Sequence swaps in a minibinder for copper resistance protein C

The target, copper resistance protein C from Alteromonadales: MKTLIKFLTVISIAFSSAAFAHVHLEKSVPADNAMLMKAPEKLALAFSKEVRVVKITLKNKNGEKIKFGFKPTKEASTEFTWKLPKLTPANYVVDVTFLGKDGHKMKKSFGFMVH

The starting binder, a 68-residue helical miniprotein: SNDEDYPMDVFDSLFNLLMQNATTPAQRALVLEYREKIKRAMKRGASSEEVIEIFEKFLDEFQAAAQQ

Structure prediction before any mutation:
């Protein structure tokens, strides 16, 4: 009984360090699940903290990759914008790989539709 | 923008960041190995997509090596 209580106390202390800063994608243009009547002219991302974006893939649901001149970002920033080529009507998925200031890798995905 | 650097300049910056944050000898070795791999791929004329894929593989291995 007492040994189990001491063991649980040690575990509780270890769990109290779970508070750490998270980097989140706060906003995208197009917005996640957006239903667009016109093809978007740009892809824009806003993060809660500074990141470096190292990869973005834009695919339609058939798996075709759409090139848009992406290059990994040299400088950390909270906001990024790229011009898009003319997108045809389809469902699209955007996959983003980004690094925090400490080099921690994170991924986010979102989708939108062009009518 | 016209301020975009050549891909190698960007990858040099990223490898410097990861070296500064490496905590194990395995992680430091991976930085050196993949920095050379990307240099060679660019000299061979590899596409930016190929180079990014190599860097993404590096990131996965780097993260795994932190557990050593």
């Amino acid at each position: 009984m007492k040994t189990l209580i001491k063991f649980l106390t040690v575990i509780s202390i270890a769990f109290s360090s779970a508070a750490f800063a998270h980097v989140h994608l706060e906003k995208s243009v197009p917005a996640d699940n957006a239903m667009l009547m016109k093809a978007p002219e740009k892809l824009a991302l806003a993060f809660s903290k500074e990141v470096r974006v190292v990869k973005i893939t834009l695919k339609n649901k058939n798996g075709e990759k759409i090139k848009f001149g992406f290059k990994p970002t040299k400088e950390a920033s909270t906001e990024f914008t790229w011009k898009l080529p003319k997108l045809t009507p389809a469902n699209y998925v955007v996959d983003v790989t980004f690094l925090g200031k400490d080099g921690h890798k994170m991924k986010k995905s979102f989708g939108f539709m062009v009518h | 923008s016209n301020d975009e650097d050549y891909p190698m300049d960007v990858f040099d910056s990223l490898f410097n960041l990861l070296m500064q944050n490496a905590t194990t000898p395995a992680q430091r070795a991976l930085v050196l190995e993949y920095r050379e791999k990307i240099k060679r791929a660019m000299k061979r004329g590899a596409s930016s997509e190929e180079v990014i894929e190599i860097f993404e593989k590096f990131l996965d291995e780097f993260q795994a090596a932190a557990q050593q």

The site spans strands and loops of the target and is rich in lysine. From the binder's first helix, V10, F11, L14, L17, L18 and N21 lie along target P72, K74, V54, R52, G103 and D102. From its third helix, I52 and L59 make nonpolar contacts, while E56 and D60 pair with target lysines.

All structures here are computed, and each swap's effect is inferred from the predicted interface rather than measured. Every mutant is compared with the parent sequence, meaning the best design so far. Residues are the binder's unless marked as the target's.

Problem: Should D5E+L14I+D60E bind worse than the parent sequence?

Solution: Yes, far worse by prediction, with no reliable placement on the target. In the parent, D5 grazes target K71, L14 rests against target R52 and V54, and D60 forms a salt bridge with target K105. These swaps preserve chemical character, so side-chain shape or length may matter.

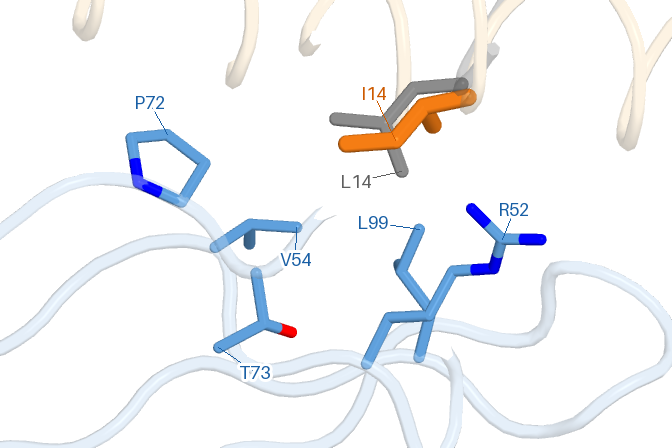
L14I near target R52 and V54, with the old side chain gray, the new one orange and target residues blue. The close-ups each come from a single predicted structure, whose polar contacts are dashed; some don't hold up in repeat predictions, and the text doesn't count them.

Problem: Does V10R+D60G weaken the interaction?

Solution: Yes, the predicted weakening is large, and the pose becomes uncertain. Arginine replaces a valine touching target P72 and K74, where positive charge is probably unwelcome. Glycine removes the acid facing target K105 and may loosen the helix.

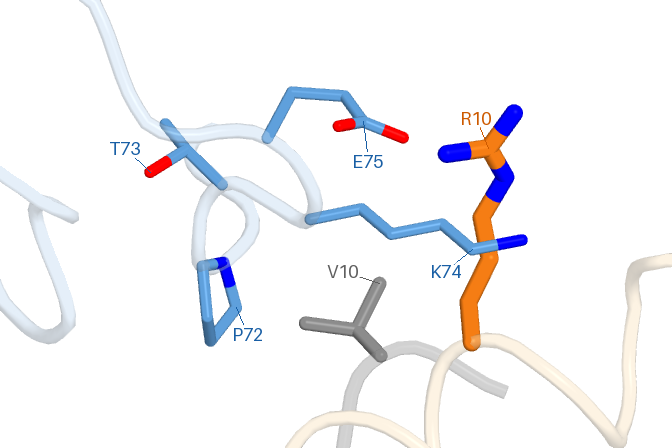
V10R overlaid on the parent's pose, beside target P72 and K74.

Problem: Which way does L14R+L17I+I52A shift affinity?

Solution: Predicted affinity drops sharply. R14 hydrogen-bonds to the backbone of target V53 but leaves target R52, and I17 loses target G103. A52 only brushes target V54 and K55, whereas isoleucine covered target K55, F70 and P72. New contacts from V10 and F55 apparently cannot make up for the lost packing.

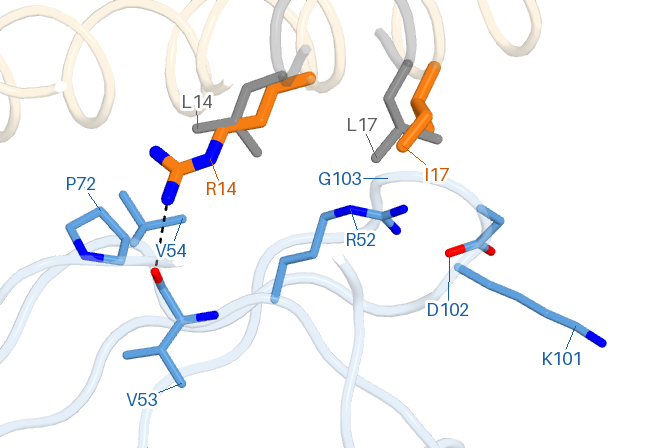
L14R and L17I among target R52, V53, V54 and G103.

Problem: Is E4Y+E49K likely to bind less well than the parent sequence?

Solution: Yes, it is predicted to bind worse. Position 4 has no lasting target contact either way. K49 gives up glutamate's faint contact with target K67, and I52 loses target F70. Shedding acids may be costly opposite so many lysines.

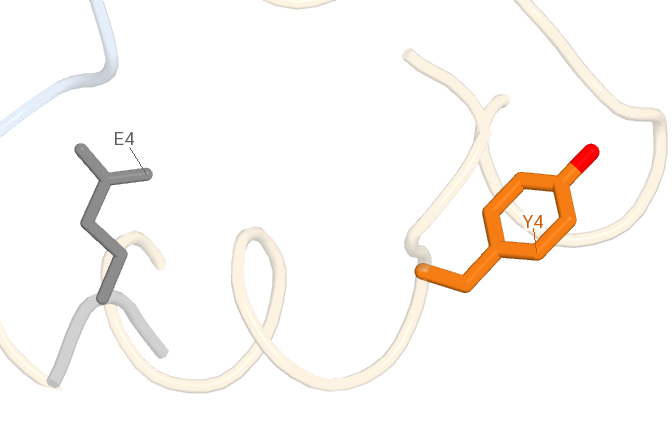
E4Y with the old binder overlaid on the new pose and no target residue close enough to draw.

Problem: Does L17N+E56R loosen the binder's hold?

Solution: Yes, greatly in the model, which finds no convincing arrangement. L17 had lain against target R52 and G103. E56 had paired with target K55 and K107 and hydrogen-bonded to target T97, so arginine there plausibly turns attraction into repulsion.

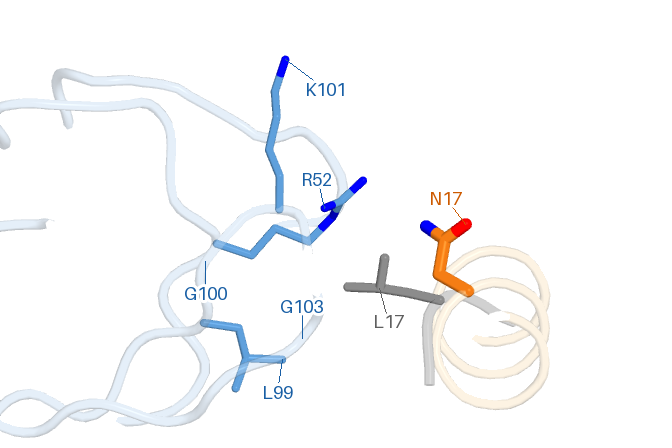
L17N overlaid on the parent's pose, near target R52 and G103.

Problem: In which direction does E4K+F11Q+E49Q move affinity?

Solution: Steeply downward, by prediction, and the binder's position is unresolved. The mutant removes the F11 ring from target P72 and becomes more positive, losing the acid near target K67 along the way. Either change could hurt.

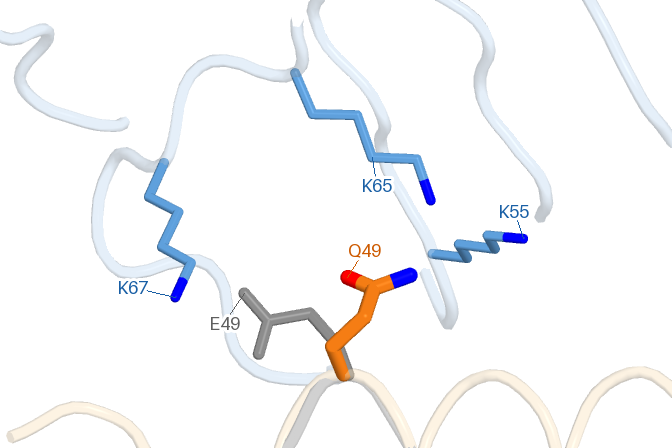
E49Q overlaid on the parent's pose, near target K65 and K67.

Problem: Should Y6E+D9A+V10I bind worse than the parent sequence?

Solution: No, it is predicted to bind better, and it becomes the new parent. I10 keeps valine's contacts with target P72 and K74, A9 now grazes target K74, and position 6 still has no lasting contact. The larger isoleucine may fit more snugly, but the contacts change too little to explain the gain.

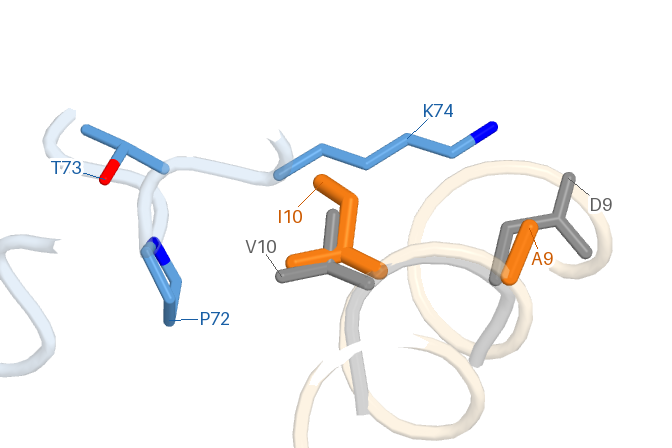
V10I and D9A beside target P72, T73 and K74.

Problem: Does I10V+F11L weaken the interaction?

Solution: Yes, markedly in the prediction. V10 still reaches target P72 and K74, but L11 lacks phenylalanine's contact with that proline. L14 loses target V54 and E49 loses its salt bridge to target K65, while Q63 gains target K105. The smaller side chains may seat the first helix less well.

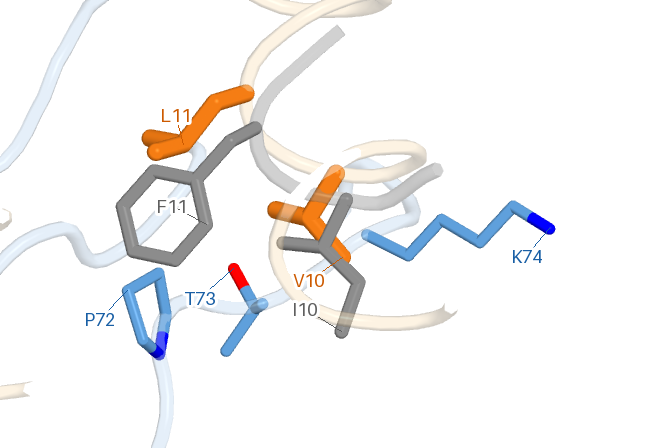
I10V and F11L beside target P72, T73 and K74.

Problem: Which way does F11A+F55M+E56R shift affinity?

Solution: Expected affinity falls a long way, and no dependable pose emerges. The rings touching target P72 and V54 are both removed, and the acid paired with target K55 becomes a base. Packing and charge matching probably suffer together.

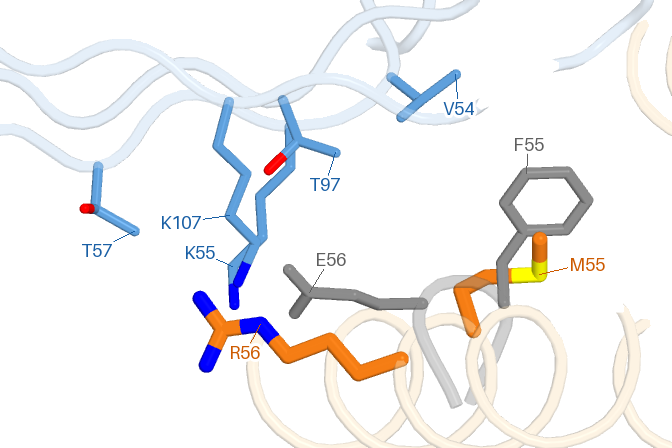
E56R and F55M overlaid on the parent's pose, near target V54, K55 and T97.

Problem: Is F55D+Q63E likely to bind less well than the parent sequence?

Solution: Yes, much less well by prediction, with its placement in doubt. Q63 only skimmed target H104 and K105, but F55 sat against target V54. Even on a positive target, aspartate is probably a poor neighbor for valine.

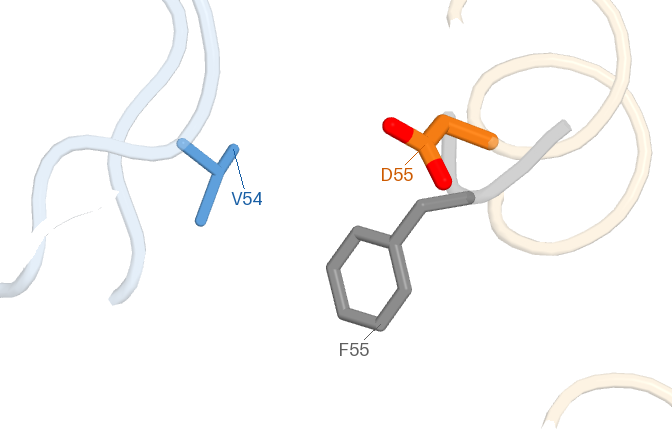
F55D overlaid on the parent's pose, next to target V54.

Problem: Does F11L+N21K loosen the binder's hold?

Solution: Yes, the modelled loss is large. L11 and K21 keep their positions' contacts with target P72 and D102, and Q63 gains a hydrogen bond to the backbone of target K105. However, L14, L17 and E56 lose packing against target V54, R52 and K55 respectively, suggesting a poorer overall fit.

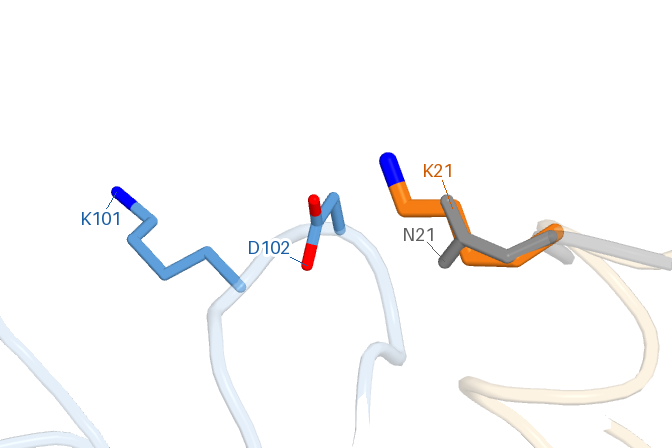
N21K near target K101 and D102.

Problem: In which direction does E49Q+L59Q move affinity?

Solution: Far downward in the model, which cannot settle on a pose. Glutamine lacks the charge E49 offered target K65, and it is more polar than the leucine that lay against target L99 and K105. Both losses may contribute.

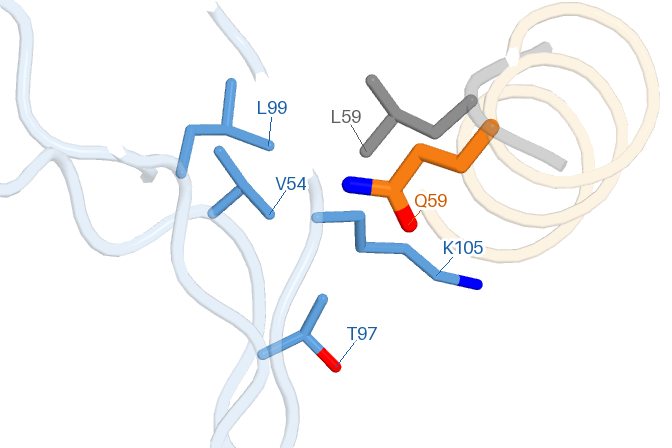
L59Q overlaid on the parent's pose, near target L99 and K105.

Problem: Should L17Y+L18Q+D60Q bind worse than the parent sequence?

Solution: Yes, it is expected to bind far worse, and its docking is uncertain. Both leucines had touched target G103, where close approach to the backbone may suit neither a bulky ring nor a polar amide. Q60 also lacks the charge to pair with target K105.

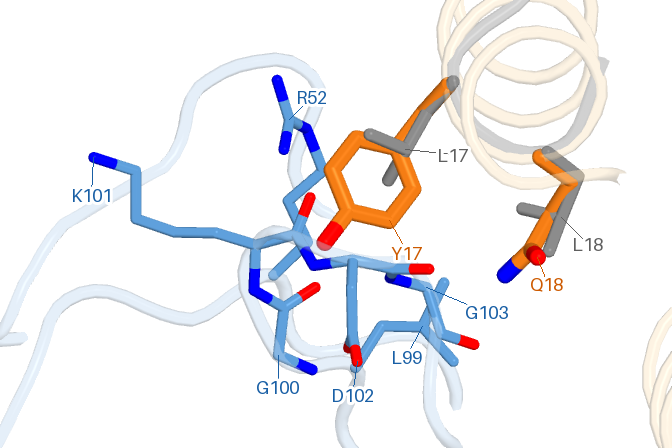
L17Y and L18Q overlaid on the parent's pose, near target R52 and G103.

Problem: Does F11L+N21D weaken the interaction?

Solution: Yes, the computed interaction is much weaker. L11 keeps target P72, but D21 leaves target D102, perhaps repelled, and only brushes target K101. E6 gains a salt bridge with target K71, yet L14, L17 and I52 lose target V54, R52 and F70 respectively. F11L recurs in poor mutants, though never alone.

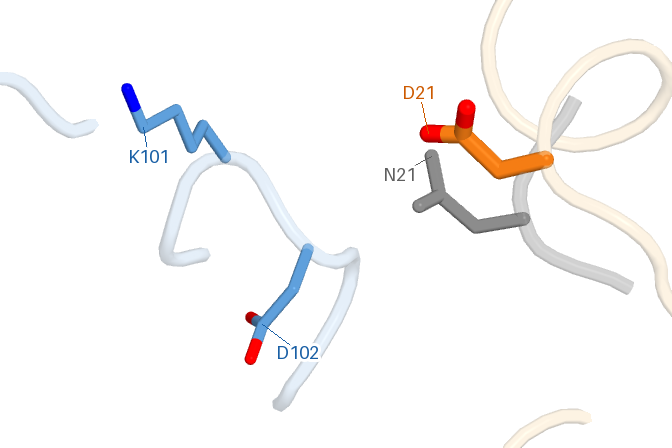
N21D near target K101 and D102.

Problem: Which way does L14H+E56Q shift affinity?

Solution: Predicted affinity drops heavily, leaving no trustworthy pose. Histidine brings a polar ring where leucine met target R52 and V54. Glutamine could still hydrogen-bond to target T97, but cannot form the salt bridge with target K55.

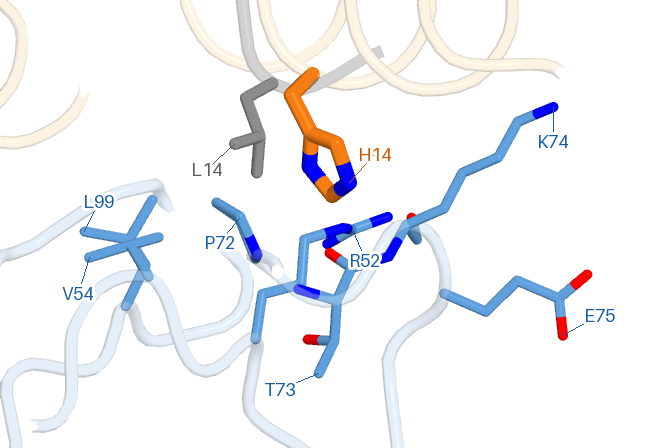
L14H overlaid on the parent's pose, near target R52 and V54.

Problem: Is I10V+F55D likely to bind less well than the parent sequence?

Solution: Yes, far less well by prediction, and the model cannot place it reliably. Valine has already proved compatible with contacts to target P72 and K74, so suspicion falls mainly on putting a charge against target V54.

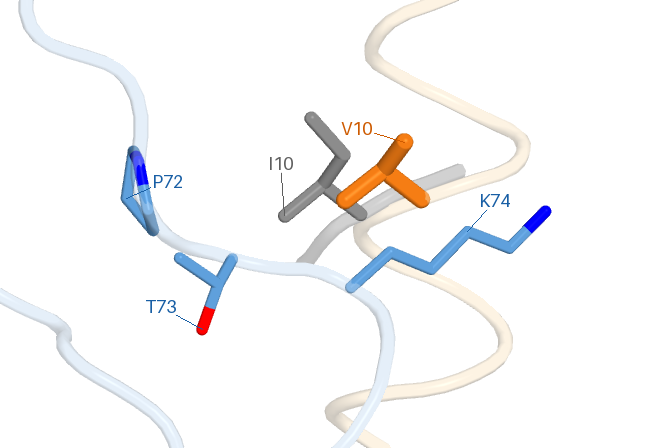
I10V overlaid on the parent's pose, beside target P72 and K74.

Problem: Does L18F+E49K loosen the binder's hold?

Solution: Yes, severely in the model, and the arrangement is unclear. Phenylalanine may crowd target G103, which leucine touched, while K49 replaces a salt bridge to target K65 with a like charge.

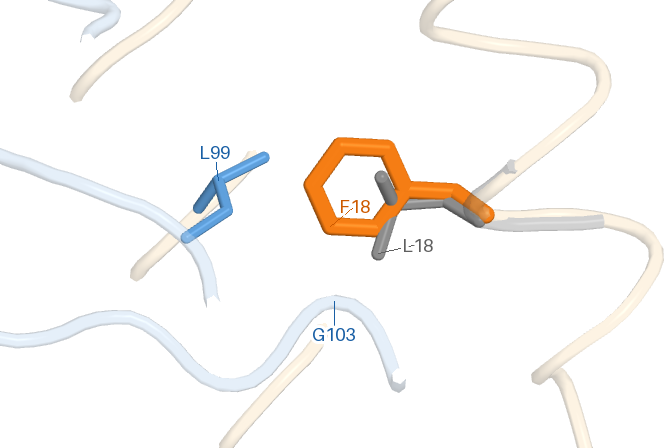
L18F overlaid on the parent's pose, near target L99 and G103.

Problem: In which direction does N21G+A22K+A26K move affinity?

Solution: Sharply downward, by prediction. G21 loses asparagine's contact with target D102, and L14 loses target V54. Positions 22 and 26 make no lasting contact before or after, so the lysines may just add unfavorable charge, while glycine may fray the helix end.

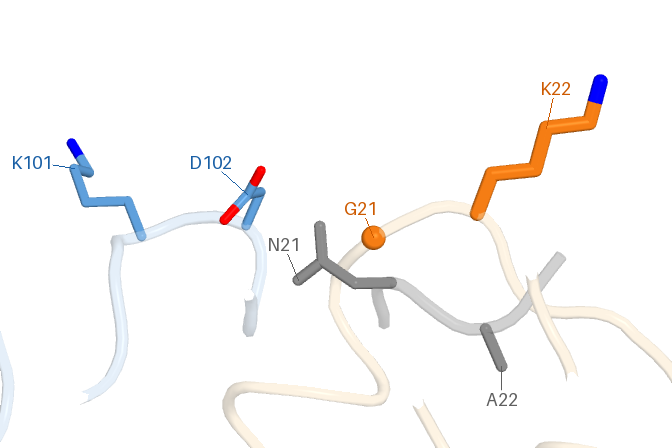
N21G and A22K near target K101 and D102.

Problem: Should P7L+E53D bind worse than the parent sequence?

Solution: No, it is predicted to bind better, and both swaps are kept. L7 lightly touches target P72, where proline made no lasting contact. The shorter acid at 53 switches its salt bridge from target K65 to K55. D3 and E6 now pair with target K71, although E49 loses target K65. Replacing proline may reposition the start of the helix, but neither swap is tested alone.

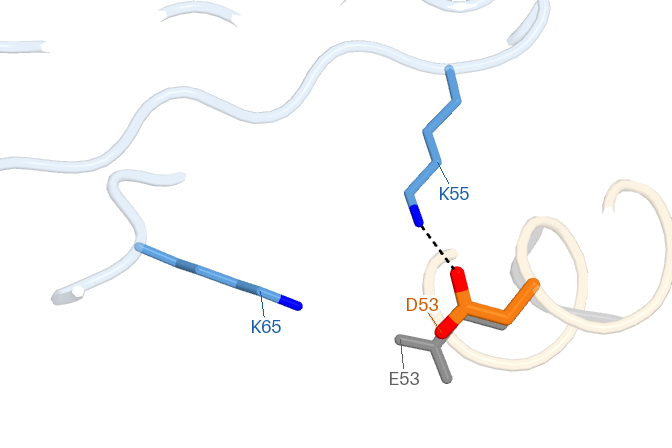
E53D near target K55 and K65.

The best design carries Y6E+P7L+D9A+V10I+E53D. Its modelled interface is confident, and it is predicted to bind far better than the starting binder.

Its sequence: SNDEDELMAIFDSLFNLLMQNATTPAQRALVLEYREKIKRAMKRGASSEEVIDIFEKFLDEFQAAAQQ

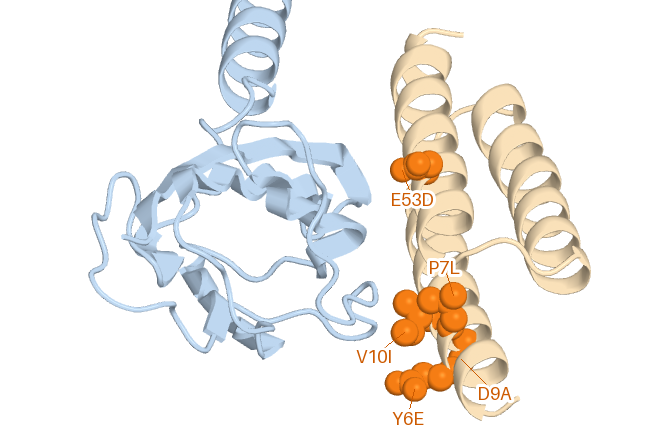
The final complex, with the target pale blue, the binder pale orange and side chains that differ from the start as orange spheres.

The predictions favor a nonpolar binding face bordered by acids, though combined swaps leave individual contributions uncertain. On the first helix, that means I10 and an aromatic F11 at target P72, leucines at 14, 17 and 18 along target R52 and G103, and a neutral N21 beside target D102. On the third, I52 covers target K55, F70 and P72, F55 meets target V54, and L59 meets target L99.

The favored acids face target lysines: D3 and E6 at K71, D53 and E56 at K55, E56 also at K107, and D60 at K105. The predictions argue against adding positive charge, removing these acids, or putting polar or smaller residues in the nonpolar face. Even conservative swaps there deserve caution.